Fitting a helix to an acidic, partly greasy surface

How does a small helical protein grip a surface where oily side chains lie among carboxylates and exposed backbone? Covering the oily parts is favorable, but any polar group buried along the way loses its water and needs a new partner. That is the problem posed by this site on a TIGR03067 domain-containing protein from Fodinibius.

Target sequence: MKYLILLLVCVAVSCQSNDQRLEEGRWIGSLSPMSHPDMENPVAYAVSYNENDELEIILIGPSGDPIQTRKPELKADTLTFSFKEPEEQVFLNCKLVREQSAFSGKCTDMEGKWAQFTMNPPQ

Starting binder: AEEVIRQLVDLWNKYKPLVDAAEGEEKRRLLREFKRELERIMRENREYLDDPDVKMVIRFIRFYLWQNGGHQ

Modelled complex:
């Protein structure tokens, strides 16, 4: 009987697997204004899963100043998260869609568009 | 609104390559100049600051300044 309990635990762990997991690590991308895509600025994303298997994403600037995103979530091919813009202290809502292995989309506030973002997997 | 955006794009094209190439005190000096010029353009064009395209370019530049330690 003890070995049957061990087998059930292994099956339960397998059933908890998420088929939409992001590769953990440093994702690299760019951001640009929607109206001026040639104004590109690099951005990095620290992608991880915490002890409860919950997605965490941290935006990292060139100086290494982190921005913790809120409610990062991957549903099918759509990645959503929000963050507080540090200068104006307003929340920006981001929706990125997977195309192949990368994500692209935009972050907006309640009044309009802010920028287009891309997010490429670790090499 | 197009003239204000042109001034902001010209400001970006002037300072971004200088800031990216600089280090230490020179980088901090360039960031202060960039921020000061951005604020001047904003003060001189207050009537256009609610335009969605102007807002987007300003927020993009402000985010760049923050990423490089210019938010102080």
């Amino acid at each position: 009987m003890k070995y049957l309990i061990l087998l059930l635990v292994c099956v339960a762990v397998s059933c908890q697997s998420n088929d939409q997991r992001l590769e953990e690590g440093r994702w690299i991308g760019s951001l640009s204004p929607m109206s001026h895509p040639d104004m590109e600025n690099p951005v990095a994303y620290a992608v991880s899963y915490n002890e409860n298997d919950e997605l965490e994403i941290i935006l990292i600037g060139p100086s290494g100043d982190p921005i913790q995103t809120r409610k990062p979530e991957l549903k099918a091919d759509t990645l959503t998260f929000s963050f507080k813009e540090p200068e104006e202290q307003v929340f920006l809502n981001c929706k990125l869609v997977r195309e192949q292995s990368a994500f692209s989309g935009k972050c907006t506030d309640m009044e309009g568009k802010w920028a287009q973002f891309t997010m490429n997997p670790p090499q | 609104a197009e003239e204000v955006i042109r001034q902001l794009v010209d400001l970006w094209n002037k300072y971004k390559p200088l800031v990216d190439a600089a280090e230490g005190e020179e980088k901090r000096r360039l960031l202060r100049e960039f921020k000061r010029e951005l604020e001047r353009i904003m003060r001189e064009n207050r009537e256009y600051l609610d335009d969605p395209d102007v807002k987007m370019v300003i927020r993009f530049i402000r985010f760049y300044l923050w990423q490089n330690g210019g938010h102080q």

The 72-residue minibinder meets the target's strands and loops mainly through helix 3, with a little help from helix 1. Every structure and outcome here is a computer prediction, not a laboratory measurement. Each variant makes one swap in the reference, the best design so far, which begins as the starting binder.

1. Does R59A give a binder at least as good as the reference? Result: Yes, it is predicted to match it. The binder's Arg59, on helix 3, lies against the target's Trp114 and forms salt bridges with Glu88 and Asp109. Alanine gives these up and merely touches Glu88 and Lys113, so this design seems able to spare the charge pairing. The reference stays.

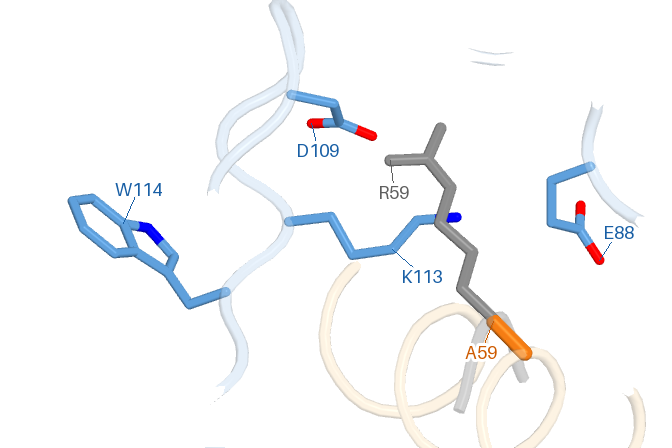
R59A near the target's Glu88, Asp109, Lys113 and Trp114, with the old side chain gray, the new one orange and target residues blue. Only one of the repeated predictions is pictured each time, with dashes for its possible hydrogen bonds; the text follows the consensus of the predictions, so the two can differ.

2. Would adopting F63V improve the design? Result: No, it is a predicted setback. The binder's Phe63, also on helix 3, rests among the target's nonpolar Leu31, Ile67, Pro86 and Trp114. With valine, the binder has no reliable modelled placement. A short, branched side chain may lack the reach, and it also suits a helix less well.

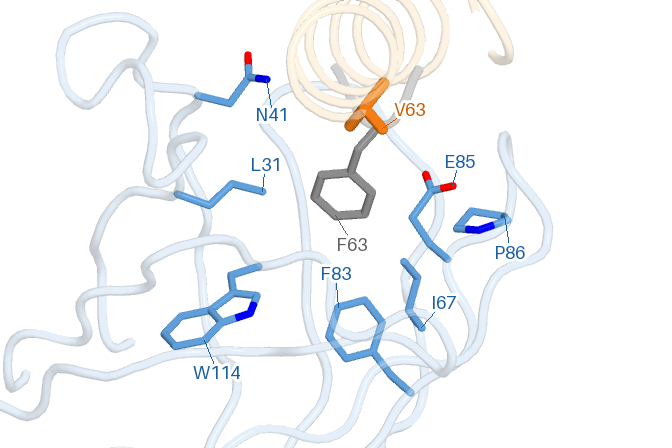
F63V with the target's Leu31, Ile67, Pro86 and Trp114.

3. How does predicted affinity change with F63T? Result: It falls. Threonine has valine's shape but brings a hydroxyl to the oily patch that the binder's Phe63 covered. The docking is again uncertain, so there are no new contacts to interpret, though the shared shape is a plausible cause.

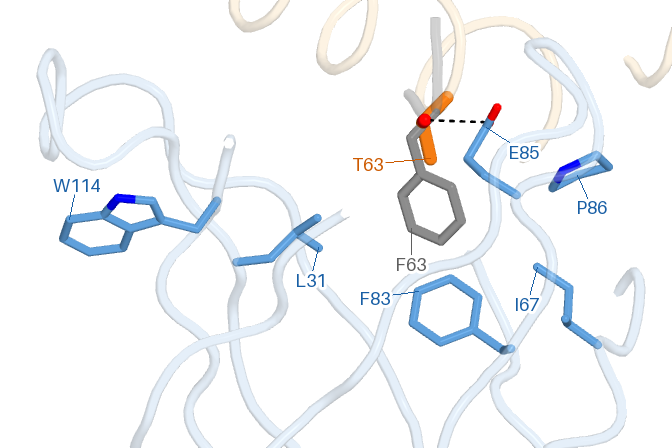
F63T beside the target's Leu31, Ile67, Phe83 and Trp114.

4. Does R62A damage binding? Result: It doesn't; predicted binding is stable. Alanine at this helix 3 position still touches the target's Glu87 but loses arginine's salt bridge to Glu88. The helix end gains backbone hydrogen bonds to the target's Ser63 and Gly64, which may compensate. Arg62 is kept.

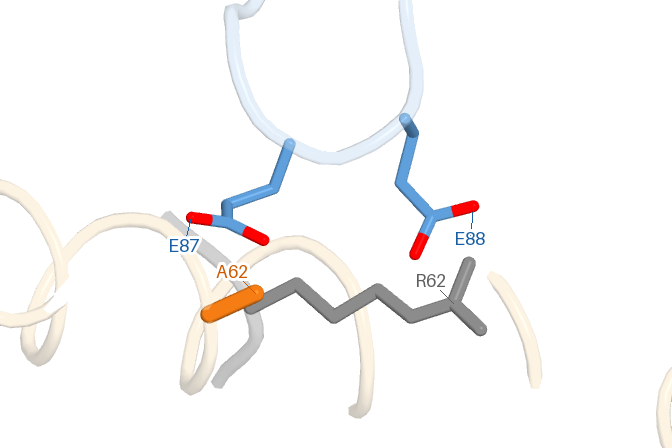
R62A opposite the target's Glu87 and Glu88.

5. Does Q67M clear the bar set by the reference? Result: Yes, it draws level in the prediction. Near the end of helix 3, methionine trades glutamine's contact with the target's Pro62 for Val43 and still meets Gly61. A hydrogen bond to the target's Ser63 survives because it joins backbone to backbone, which may explain the tolerance. Gln67 stays.

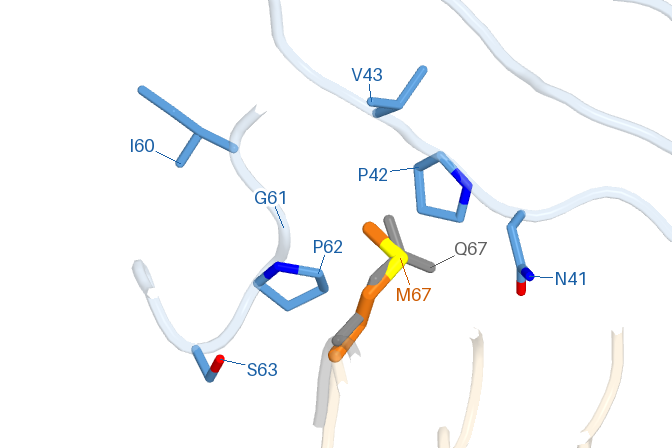
Q67M among the target's Val43, Gly61, Pro62 and Ser63.

6. Would F63M make a better reference? Result: No, it is predicted to be a lateral change. Of the target residues under the binder's Phe63, methionine keeps only Leu31, while the backbone of the binder's Phe60 gains a hydrogen bond to the target's Asn41. Set against valine and threonine, this suggests that a longer, helix-friendly hydrophobe is enough.

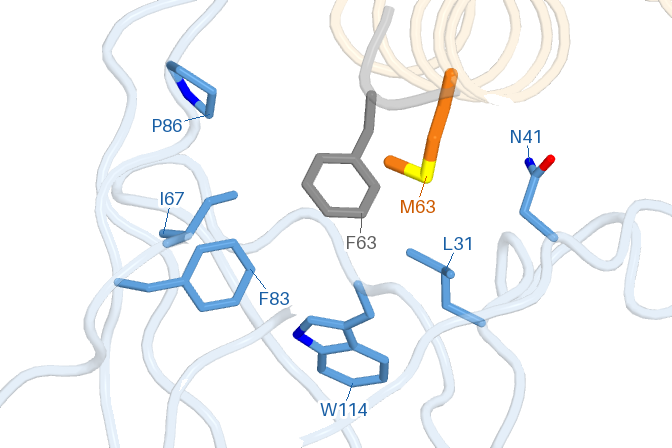
F63M with the target's Leu31, Asn41, Ile67 and Trp114.

7. What does Y64L do to predicted affinity? Result: It holds steady. The binder's Tyr64, on helix 3, leans against the target's Asn41, and leucine does the same. Neither the ring nor its hydroxyl appears necessary, but with nothing gained, Tyr64 remains.

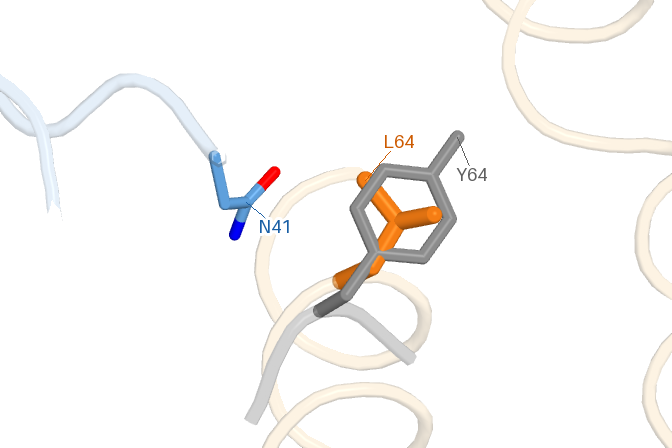
Y64L next to the target's Asn41.

8. Does M56R harm binding? Result: No, modelled binding is about the same. The binder's Met56, early in helix 3, contacts the target's Pro33, Met34, Lys113 and Trp114. Arginine stays by Trp114, which now hydrogen-bonds to the backbone at this position, and it reaches Asp109 with a salt bridge and the Glu111 backbone with a hydrogen bond. The cost of stripping water from a charge may cancel these gains. Met56 stays.

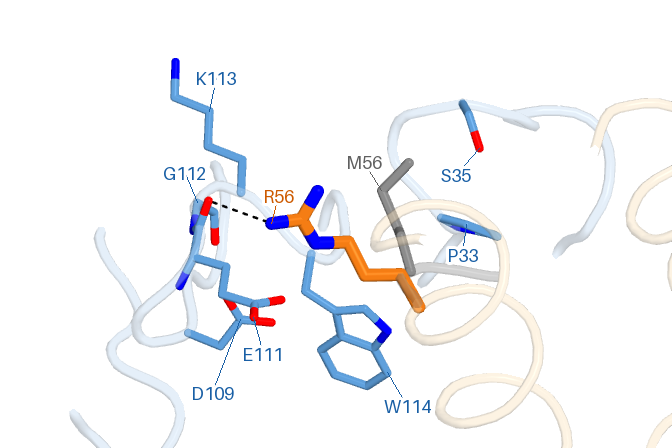
M56R near the target's Asp109, Glu111, Gly112 and Trp114.

9. Is F63L at least as good as the reference? Result: Yes, the two are predicted to be on a par. Like methionine, leucine retains only the target's Leu31 from the patch under the binder's Phe63. It branches farther from the backbone than valine or threonine, supporting the idea that reach and helix compatibility matter more than aromaticity. The reference is unchanged.

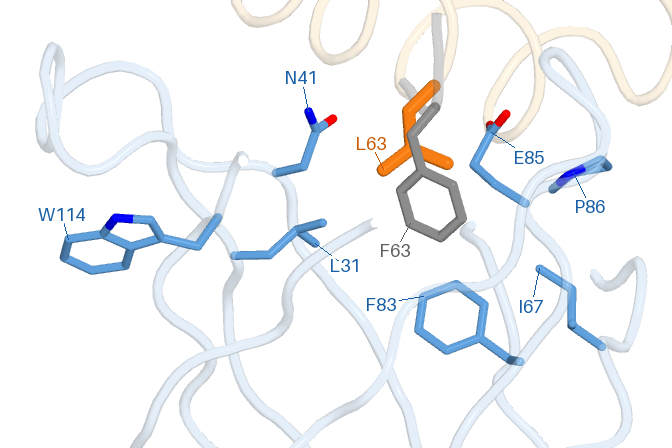
F63L beside the target's Leu31, Ile67, Pro86 and Trp114.

10. Would switching to W66Y improve the design? Result: No, the predicted move is sideways. The binder's Trp66, late in helix 3, covers the target's Asp65, Ile67 and Pro86. Tyrosine covers the same residues and adds a hydrogen bond to the Asp65 backbone. Either ring seems adequate, and the swap is not adopted.

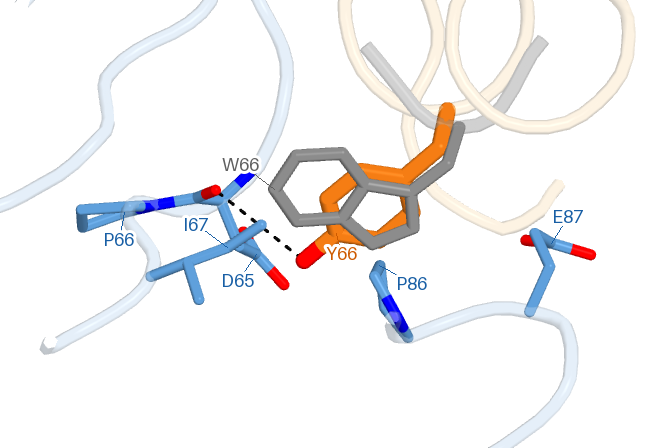
W66Y against the target's Asp65, Ile67 and Pro86.

11. How does predicted affinity respond to F60I? Result: It changes little. Isoleucine preserves this helix 3 position's contacts with the target's Leu31, Ser32, Pro33 and Met39, but not Asn41. The binder's Val57 and Ile61 also move against Pro33 and Met39, perhaps making up for the missing ring. Phe60 is retained.

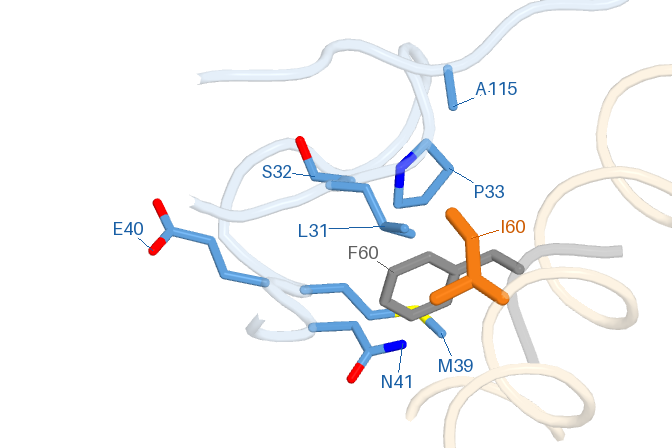
F60I with the target's Leu31, Ser32, Pro33 and Met39.

12. Does M56Q weaken binding? Result: It doesn't; predicted binding is stable. Glutamine keeps methionine's contacts with the target's Pro33, Met34 and Trp114, and adds hydrogen bonds to Ser35 and nearby backbone. As with arginine, the new bonds may only repay the cost of burying a polar group. The reference stands.

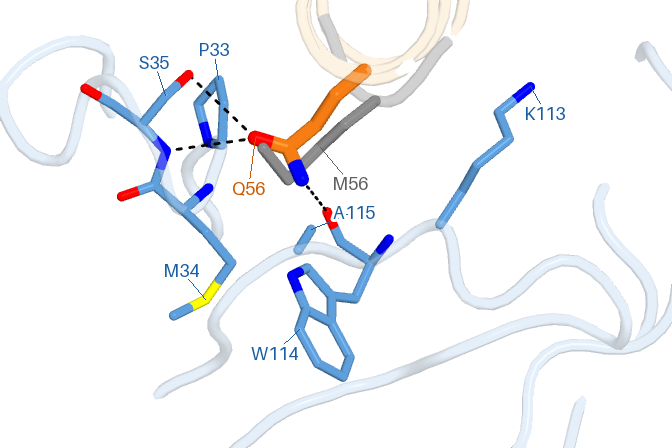
M56Q among the target's Pro33, Met34, Ser35 and Trp114.

13. Does M56Y measure up to the reference? Result: Yes, and it is predicted to surpass it by a wide margin. Tyrosine leaves the target's Pro33 and Met34 to lie along Gly112, Lys113 and Trp114. It hydrogen-bonds to Asp109 and the Gly112 backbone, while its own backbone bonds to Trp114. Arginine made similar connections without benefit, so the advantage probably comes from a rigid, uncharged ring that offers both broad contact and a well-placed hydroxyl. Although the binder's Arg62 loses its salt bridge, this variant becomes the reference.

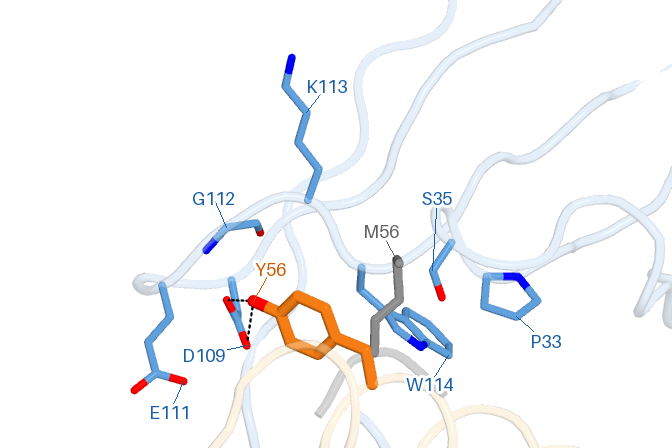
M56Y with the target's Asp109, Gly112, Lys113 and Trp114.

14. Would W66Y improve the reference now that it carries Tyr56? Result: Yes, it is a predicted improvement. Tyrosine again holds the target's Asp65, Ile67 and Pro86 and bonds to the Asp65 backbone, while dropping tryptophan's contact with Gly64. This time the binder's Phe63 also reaches the target's Phe83, so the smaller ring may let the helix settle better in this background. The swap is carried forward.

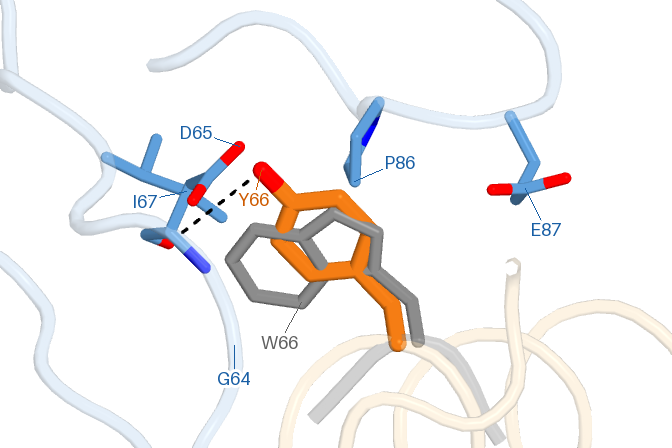
W66Y near the target's Gly64, Asp65, Ile67 and Pro86.

15. What happens to predicted affinity with R59S? Result: It falls sharply. In this reference, the binder's Arg59 contacts the target's Glu85 and Trp114 and pairs with Glu88 and Asp109. Serine manages only a hydrogen bond to Glu88, and the binder's Tyr56 and Phe63 both lose touch with Trp114. Since alanine was tolerated in the starting design, arginine may matter specifically in the newer arrangement. It stays.

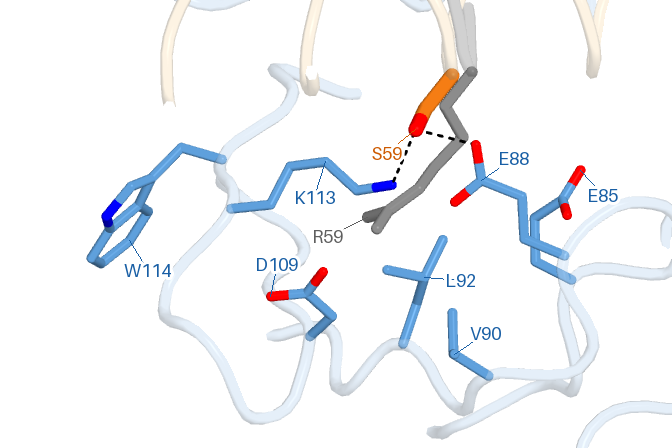
R59S with the target's Glu85, Glu88, Asp109 and Trp114.

16. Does K16V damage binding? Result: It does; predicted binding suffers badly. The binder's Lys16, on helix 1, only grazes the target's Glu40, and valine makes no lasting contact. The binder's Phe60 also loses Glu40, and its Gln67 loses a hydrogen bond to Asn41. These changes don't readily explain so large a drop, though lost charge attraction or a less stable helix could contribute. Lys16 is kept.

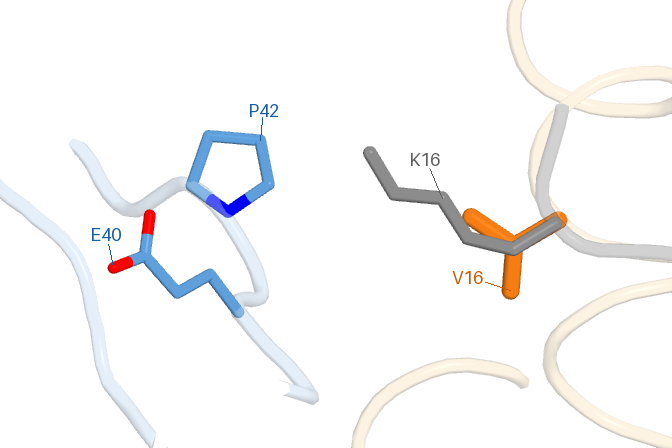
K16V near the target's Glu40 and Pro42.

17. Can R59Y equal the reference? Result: No, it is predicted to fall far short. Tyrosine still touches the target's Glu88 and Trp114 but cannot replace arginine's salt bridges, and the backbone of the binder's Tyr56 loses its bond to Trp114. New salt bridges from the binder's Arg62 to the target's Glu87 and Glu88 do not rescue it, suggesting that the location of the charge matters. The swap is dropped.

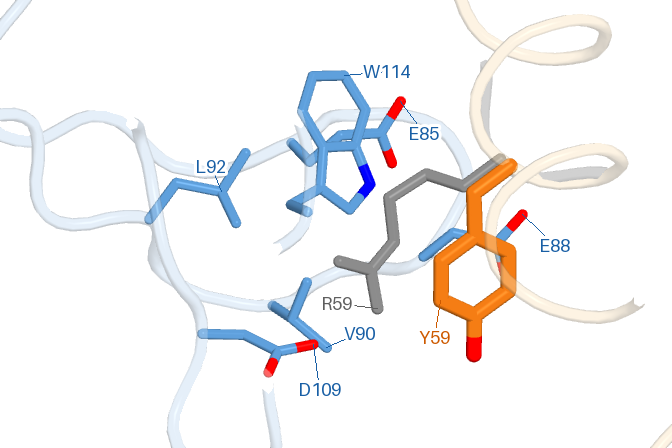
R59Y beside the target's Glu85, Glu88, Asp109 and Trp114.

18. Would Y66F be an upgrade? Result: No, it is a lateral change in the prediction. Removing the hydroxyl removes the hydrogen bond to the target's Asp65 backbone, while the ring still covers Asp65, Ile67 and Pro86. Tyrosine's earlier gain therefore probably owes more to ring size than to that bond. Tyr66 stays.

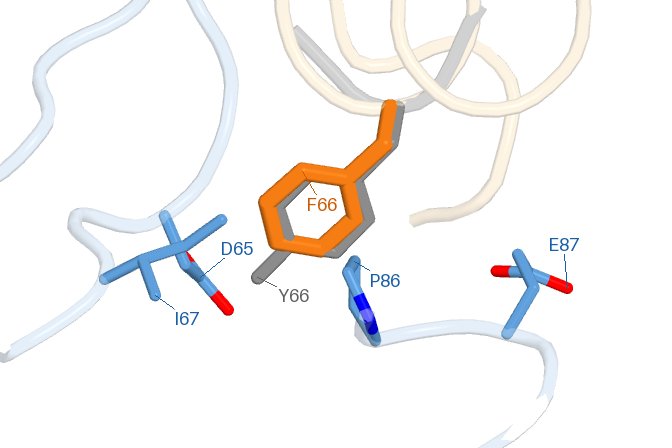
Y66F against the target's Asp65, Ile67 and Pro86.

19. How does R59M affect predicted affinity? Result: It drops steeply. Methionine mimics arginine's greasy stem and keeps contact with the target's Glu88 and Trp114, but it has no charge. As with serine and tyrosine, the salt bridges vanish along with the bond from the binder's Tyr56 backbone to Trp114. Arg59, which stays, appears to help hold Tyr56 in position.

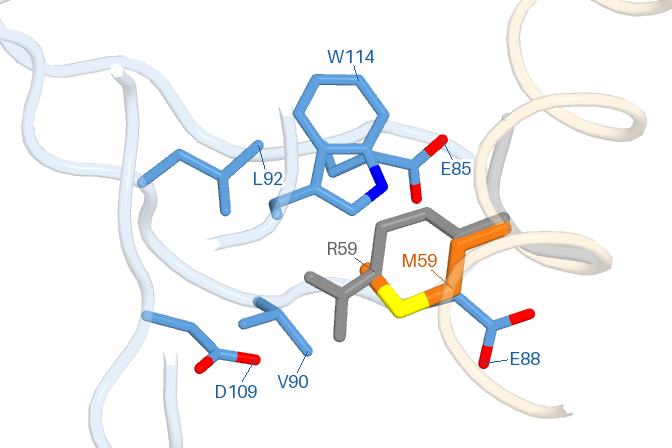
R59M with the target's Glu85, Glu88, Asp109 and Trp114.

The best design overall is M56Y+W66Y, which is predicted to bind far better than the start and has a confidently modelled interface.

Final binder: AEEVIRQLVDLWNKYKPLVDAAEGEEKRRLLREFKRELERIMRENREYLDDPDVKYVIRFIRFYLYQNGGHQ

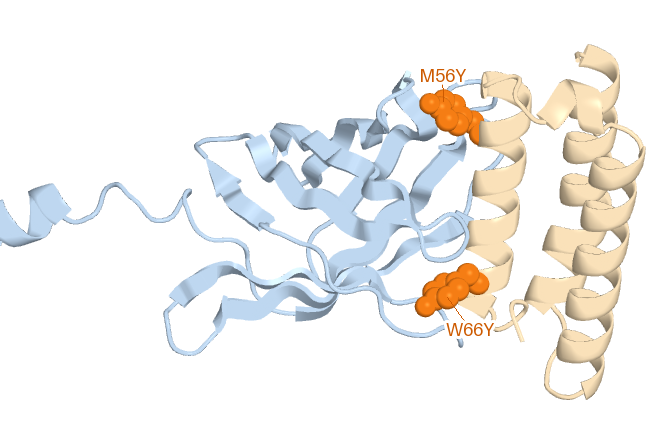
The final complex, with the target pale blue, the binder pale orange and the side chains changed by M56Y+W66Y as orange spheres.

So what does this target want? The predictions favor an interface carried by binder positions 56, 59, 60, 63 and 66 on helix 3. Position 56 does best with tyrosine, lying along the target's Gly112 to Trp114 and bonding to Asp109. Beside it, position 59 favors arginine, paired with the target's Glu88 and Asp109. Positions 60 and 63 suit substantial hydrophobes around the target's Leu31, and position 66 suits a tyrosine or phenylalanine ring over its Ile67 and Pro86.

Binder positions 62, 64 and 67 look more forgiving, though they were varied only in the starting design. The predictions argue against valine or threonine at 63, valine in place of Lys16, and uncharged replacements for Arg59 once Tyr56 and Tyr66 are present. They also suggest that an extra hydrogen bond or salt bridge is often not enough, and that a swap is best judged alongside the neighbors it will finally have.